User: The target is the response regulatory domain of Staphylococcus aureus LytR.

Target sequence: KALIIDDEPLARNELTYLLNEIGGFEEINEAENVKETLEALLINQYDIIFLDVNLMDENGIELGAKIQKMKEPPAIIFATAHDQYAVQAFELNATDYILKPFGQKRIEQAVNKVR

Starting minibinder: SRLRRLRREAERIYRLFQRRREEGRDFSPEEIQDFEKLFIRAVVRDARRLPPEAREEIYDLLDRFFPDDPENREEFERVKRQQ

Predicted structure:
Amino acid sequence: KALIIDDEPLARNELTYLLNEIGGFEEINEAENVKETLEALLINQYDIIFLDVNLMDENGIELGAKIQKMKEPPAIIFATAHDQYAVQAFELNATDYILKPFGQKRIEQAVNKVR
Amino acid sequence: SRLRRLRREAERIYRLFQRRREEGRDFSPEEIQDFEKLFIRAVVRDARRLPPEAREEIYDLLDRFFPDDPENREEFERVKRQQ
Repeated sequence: KALIIDDEPLARNELTYLLNEIGGFEEINEAENVKETLEALLINQYDIIFLDVNLMDENGIELGAKIQKMKEPPAIIFATAHDQYAVQAFELNATDYILKPFGQKRIEQAVNKVR
Repeated sequence: SRLRRLRREAERIYRLFQRRREEGRDFSPEEIQDFEKLFIRAVVRDARRLPPEAREEIYDLLDRFFPDDPENREEFERVKRQQ
């Protein structure tokens, strides 16, 4: 299972398309804000989360830090237009940090780190 | 309406938190509390976009959600004071 957390519909659609091309996902869910993210995490266990740093209602780095405290945390791949948070993502032990626009090869490399 | 939608969403998510605290799987109590504080912050932020009477209805709802949790209550009061 994968969860895509991004408030931009086009970014969510592009990433969903690429993940389906890569294959191997039982289910791909989406969330566009903090409340939807919390609901998803409370209902499901995810293997991978793609997390935009700039959400309209919260800092994605802070959200990622809270997710990493889970007993069995999902792999977090930051997927964002901004490069200034890469050090913070590394300090959180994020699996990867990917810049928009998304390339299939780059997304596949990140996904393979989880396998 | 926006009030009704936010109320339903908040009630649904609160029940999920209660269930997770009862089950004790996947989350420690500390982890759940961190998420509960984030939930409180998100709901207050959305409530501020409502007319004052509707906003107070959401605040009354949140006040009832965490009656015996001083950290969540403190977060709620703190976030209400923020602009």

All structures and binding effects here are computed, not measured.

Would editing binder glutamate 31 to asparagine give me a better binder?

Expert: Yes, a better one is predicted. In helix 2, Glu31 hydrogen-bonds to the backbone of target Met70 and Lys71. The shorter, neutral Asn31 bonds to the backbone of target Lys66 instead, still resting against Lys69 and Met70. Its amide can donate a hydrogen bond, which may suit this backbone better. This mutant becomes the parent for further edits.

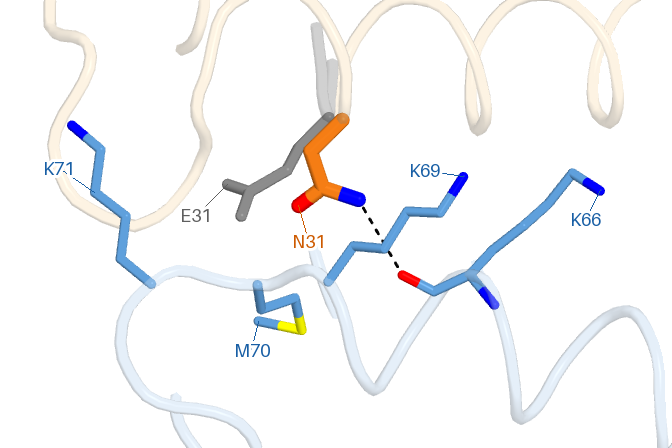
Glutamate 31 (gray) to asparagine (orange), with target Lys66, Lys69, Met70 and Lys71 in blue. These views use one predicted model apiece and draw its polar contacts as dashes; some don't hold up in repeat predictions, and the text doesn't count them.

User: Is the arginine 25 to lysine mutant stronger or weaker than the parent?

Expert: Neither; it is predicted to be about on par. The binder's loop residue Arg25 only grazes target Lys71, and lysine finds no lasting contact, so this side chain probably contributes little. The parent stays.

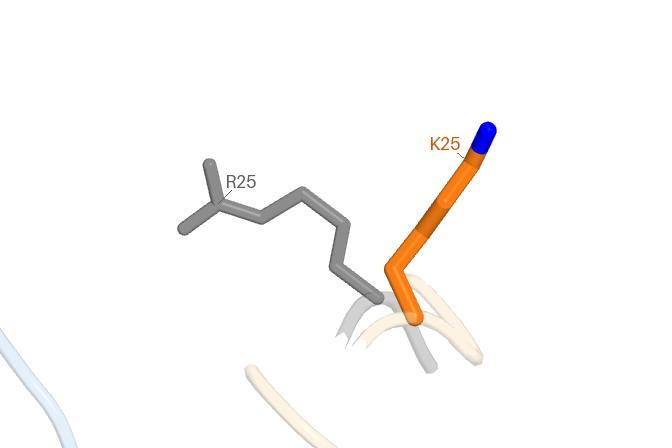
Arginine 25 to lysine, with no target residue near enough to draw.

User: In what direction, if any, would aspartate 34 to glutamate move binding?

Expert: Predicted binding stays put, so Asp34 remains. Both side chains lie against target Lys66, but the longer glutamate loses the salt bridge to target Lys69. New backbone hydrogen bonds elsewhere may compensate.

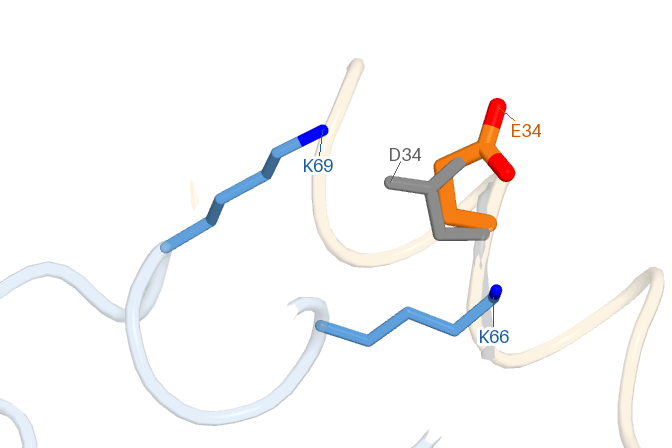
Aspartate 34 to glutamate, with target Lys66 and Lys69.

User: Should phenylalanine 17 to methionine be considered a gain-of-binding edit?

Expert: Yes, it gains predicted binding and joins the parent. Both residues pack from helix 1 against target Leu42, so the contacts offer no clear explanation. Flexible methionine may fit more easily than a rigid ring, and binder Asn31 adds a hydrogen bond to the backbone of target Met70.

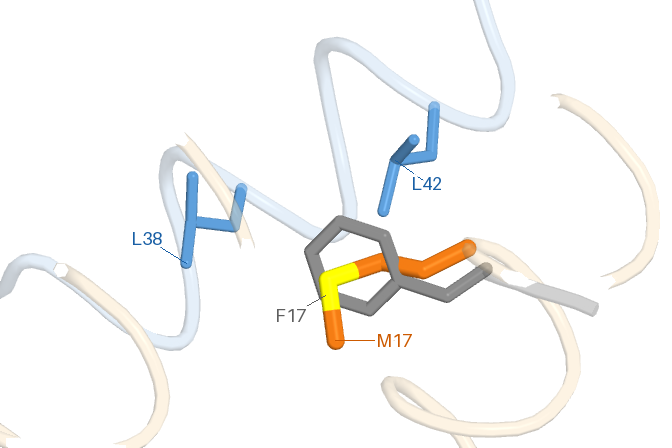
Phenylalanine 17 to methionine, with target Leu38 and Leu42.

User: Would ordering asparagine 31 to valine improve on what I have now?

Expert: No, expect an equivalent binder. Valine keeps the packing against target Lys69 and Met70 but cannot make asparagine's side-chain hydrogen bonds. Those bonds therefore look dispensable, and the earlier gain may owe more to removing glutamate's length or charge. The parent keeps Asn31.

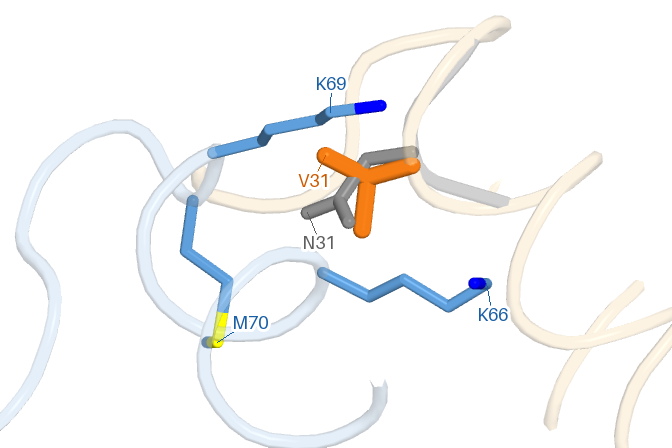
Asparagine 31 to valine, with target Lys66, Lys69 and Met70.

User: Does isoleucine 13 to tyrosine make a stronger or weaker binder?

Expert: A far weaker one, by prediction, so Ile13 stays. Isoleucine sits in helix 1 against target Lys35 and Glu39, whereas tyrosine meets target Leu38 and Leu42. Binder Leu6, Asn31 and Leu38 also lose contacts, suggesting that the bulky ring disturbs the seating of both helices.

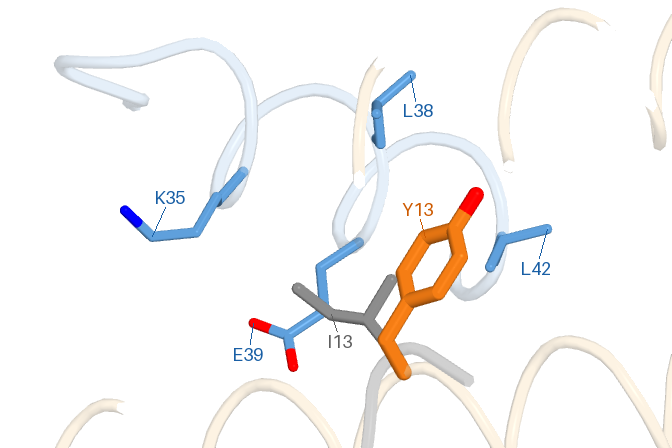
Isoleucine 13 to tyrosine, with target Lys35, Leu38, Glu39 and Leu42.

User: Which way, if at all, would aspartate 26 to arginine shift binding?

Expert: Upward, in the predictions. In the parent, this loop residue holds target Lys71 through a backbone-to-backbone hydrogen bond. Arginine keeps that, lies against target Gln45 and hydrogen-bonds to the backbone of target Leu41 and Asn44. Its reach and hydrogen-bond donors probably suit the carbonyls at the end of that target helix. Arg26 is carried forward.

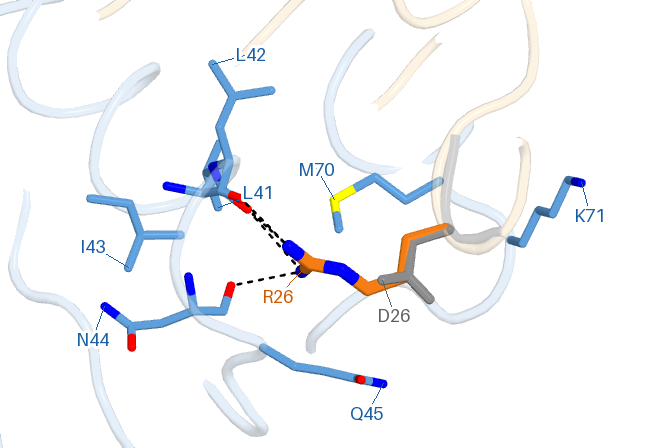
Aspartate 26 to arginine, with target residues including Leu41, Asn44, Gln45 and Lys71.

User: Does leucine 16 to lysine count as a gain-of-binding edit?

Expert: No, the computed effect is neutral, and Leu16 stays. Lysine preserves leucine's packing against target Leu42 and Ile43 and adds a salt bridge to target Glu39. The cost of drawing its charge out of water, or packing lost elsewhere, may cancel the benefit.

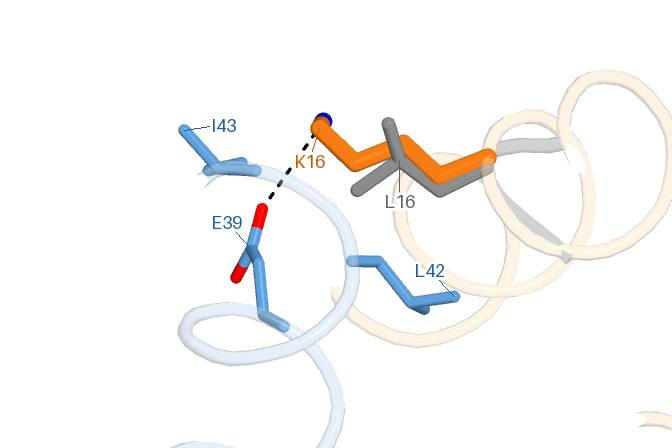
Leucine 16 to lysine, with target Glu39, Leu42 and Ile43.

User: Would I get a better binder from glutamate 9 to isoleucine?

Expert: No, a slightly worse one is predicted. Isoleucine still touches target Lys35 from helix 1 and removes a negative charge near target Glu39, but it gives up the salt bridge to Lys35. That attraction seems to outweigh the repulsion, and the parent keeps Glu9.

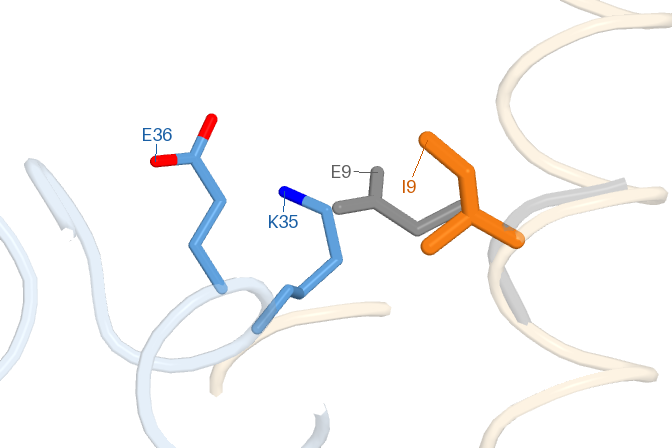
Glutamate 9 to isoleucine, with target Lys35 and Glu36.

User: Is the arginine 26 to glutamate mutant stronger or weaker than the parent?

Expert: Slightly weaker, as modelled. Glutamate hydrogen-bonds to target Gln45 and retains the backbone link to target Lys71, but loses the bonds to the backbone of target Leu41 and Asn44. This fits a preference for a long hydrogen-bond donor here. Arg26 stays.

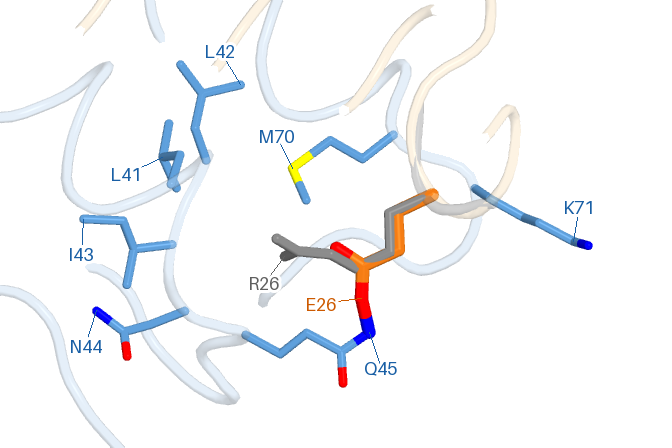
Arginine 26 to glutamate, with target residues including Leu41, Asn44, Gln45 and Lys71.

User: Where, if anywhere, would isoleucine 13 to alanine take binding?

Expert: Downward, by prediction, so the edit is dropped. Alanine loses isoleucine's packing against target Lys35 and Glu39 and makes no stable contact of its own. Together with the tyrosine mutant, this suggests a space that needs filling but is easily overfilled.

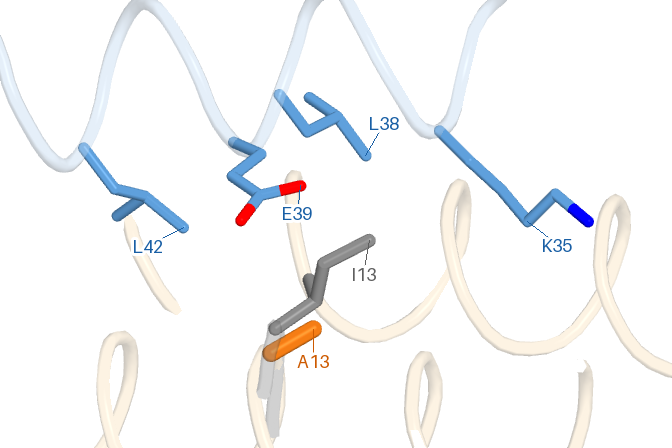
Isoleucine 13 to alanine, with target Lys35, Leu38, Glu39 and Leu42.

User: Is aspartate 46 to glutamate a gain-of-binding edit?

Expert: No, predicted binding is about the same. Either acid forms a salt bridge from helix 2 to target Lys35, whose flexible side chain can probably accommodate both lengths. Asp46 remains.

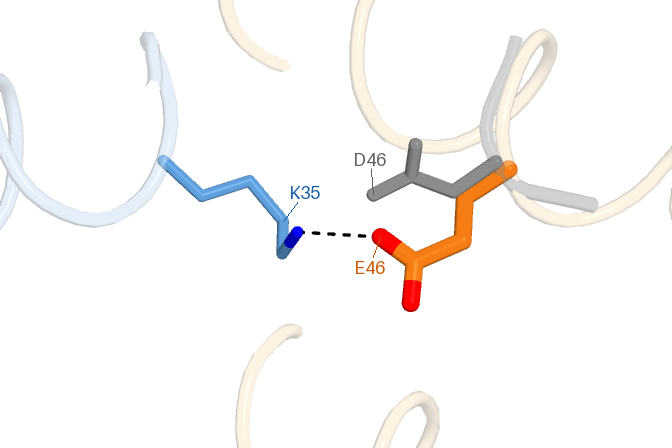
Aspartate 46 to glutamate, with target Lys35.

User: Would ordering arginine 20 to asparagine give me a better binder?

Expert: No, expect a worse one. From helix 1, Arg20 both leans on target Leu42 and hydrogen-bonds to its backbone. Asparagine keeps only the packing, probably because it is too short to make the bond. The parent keeps Arg20.

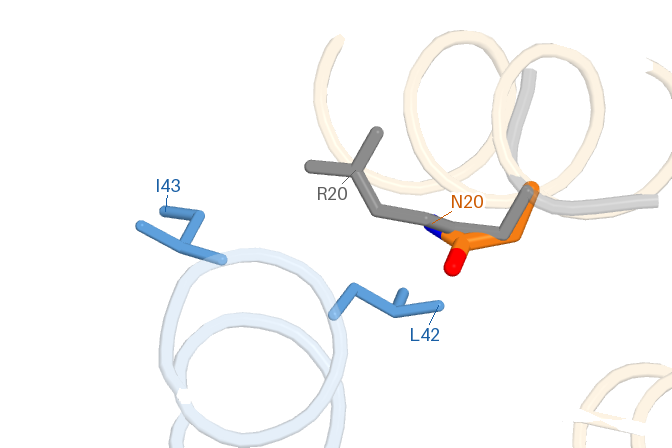
Arginine 20 to asparagine, with target Leu42 and Ile43.

User: Does leucine 16 to phenylalanine strengthen or weaken binding?

Expert: It weakens predicted binding, so Leu16 stays. The ring meets target Leu42 and Ile43 just as leucine does, so its own contacts do not explain the drop. Binder Arg26 and Phe35 lose packing, but they also do so in the neutral lysine mutant. The site may simply accept an aliphatic chain more readily than a broad ring.

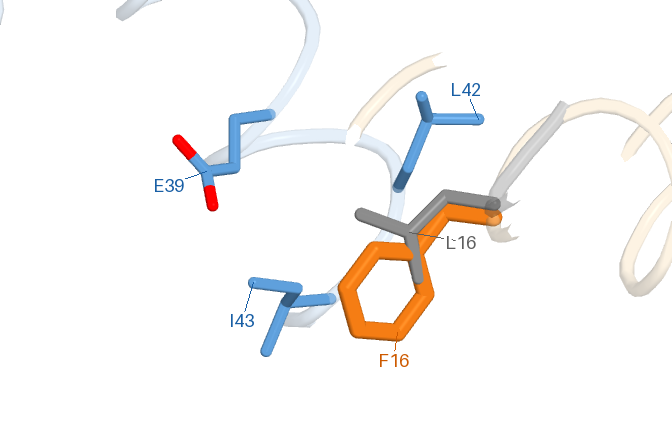
Leucine 16 to phenylalanine, with target Glu39, Leu42 and Ile43.

User: Which design is best overall?

Expert: The one combining glutamate 31 to asparagine, phenylalanine 17 to methionine and aspartate 26 to arginine. It is predicted to bind far better than the starting design, and its interface is modelled with confidence.

Final sequence: SRLRRLRREAERIYRLMQRRREEGRRFSPENIQDFEKLFIRAVVRDARRLPPEAREEIYDLLDRFFPDDPENREEFERVKRQQ

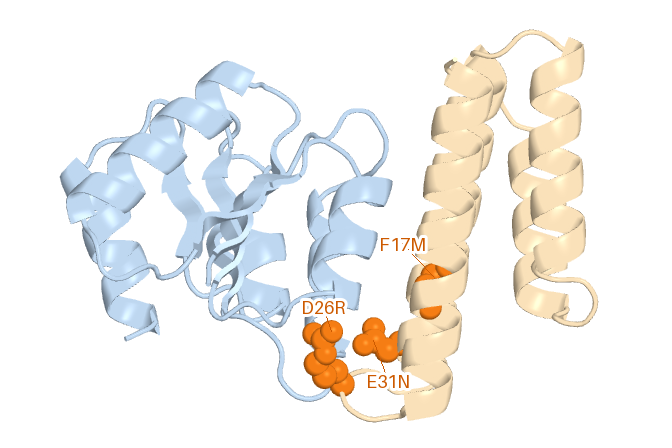
The final complex, with the target pale blue, the binder pale orange and the edited side chains Met17, Arg26 and Asn31 as orange spheres.

User: What does this target want from a binder?

Expert: The predictions favor medium-sized, nonaromatic side chains on helix 1, facing the target helix from Lys35 to Ile43: isoleucine at binder position 13, leucine or lysine at 16, and methionine at 17. They also favor arginines at binder positions 20 and 26, long enough to hydrogen-bond to the target backbone at Leu41, Leu42 and Asn44. Binder position 31 does best with a compact, neutral residue, asparagine or valine, against target Lys69 and Met70. Acids at binder positions 9 and 46 pair with target Lys35, and either length serves at 46.

On helix 2, binder Phe35, Leu38 and Ala42 supply nonpolar packing, while Arg41 and Arg45 pair with target Glu58, though no mutant tests these positions.

The predictions argue most strongly against tyrosine at binder position 13. They also disfavor alanine there, phenylalanine at 16 or 17, asparagine at 20, an acid at 26, glutamate at 31 and, slightly, isoleucine at 9.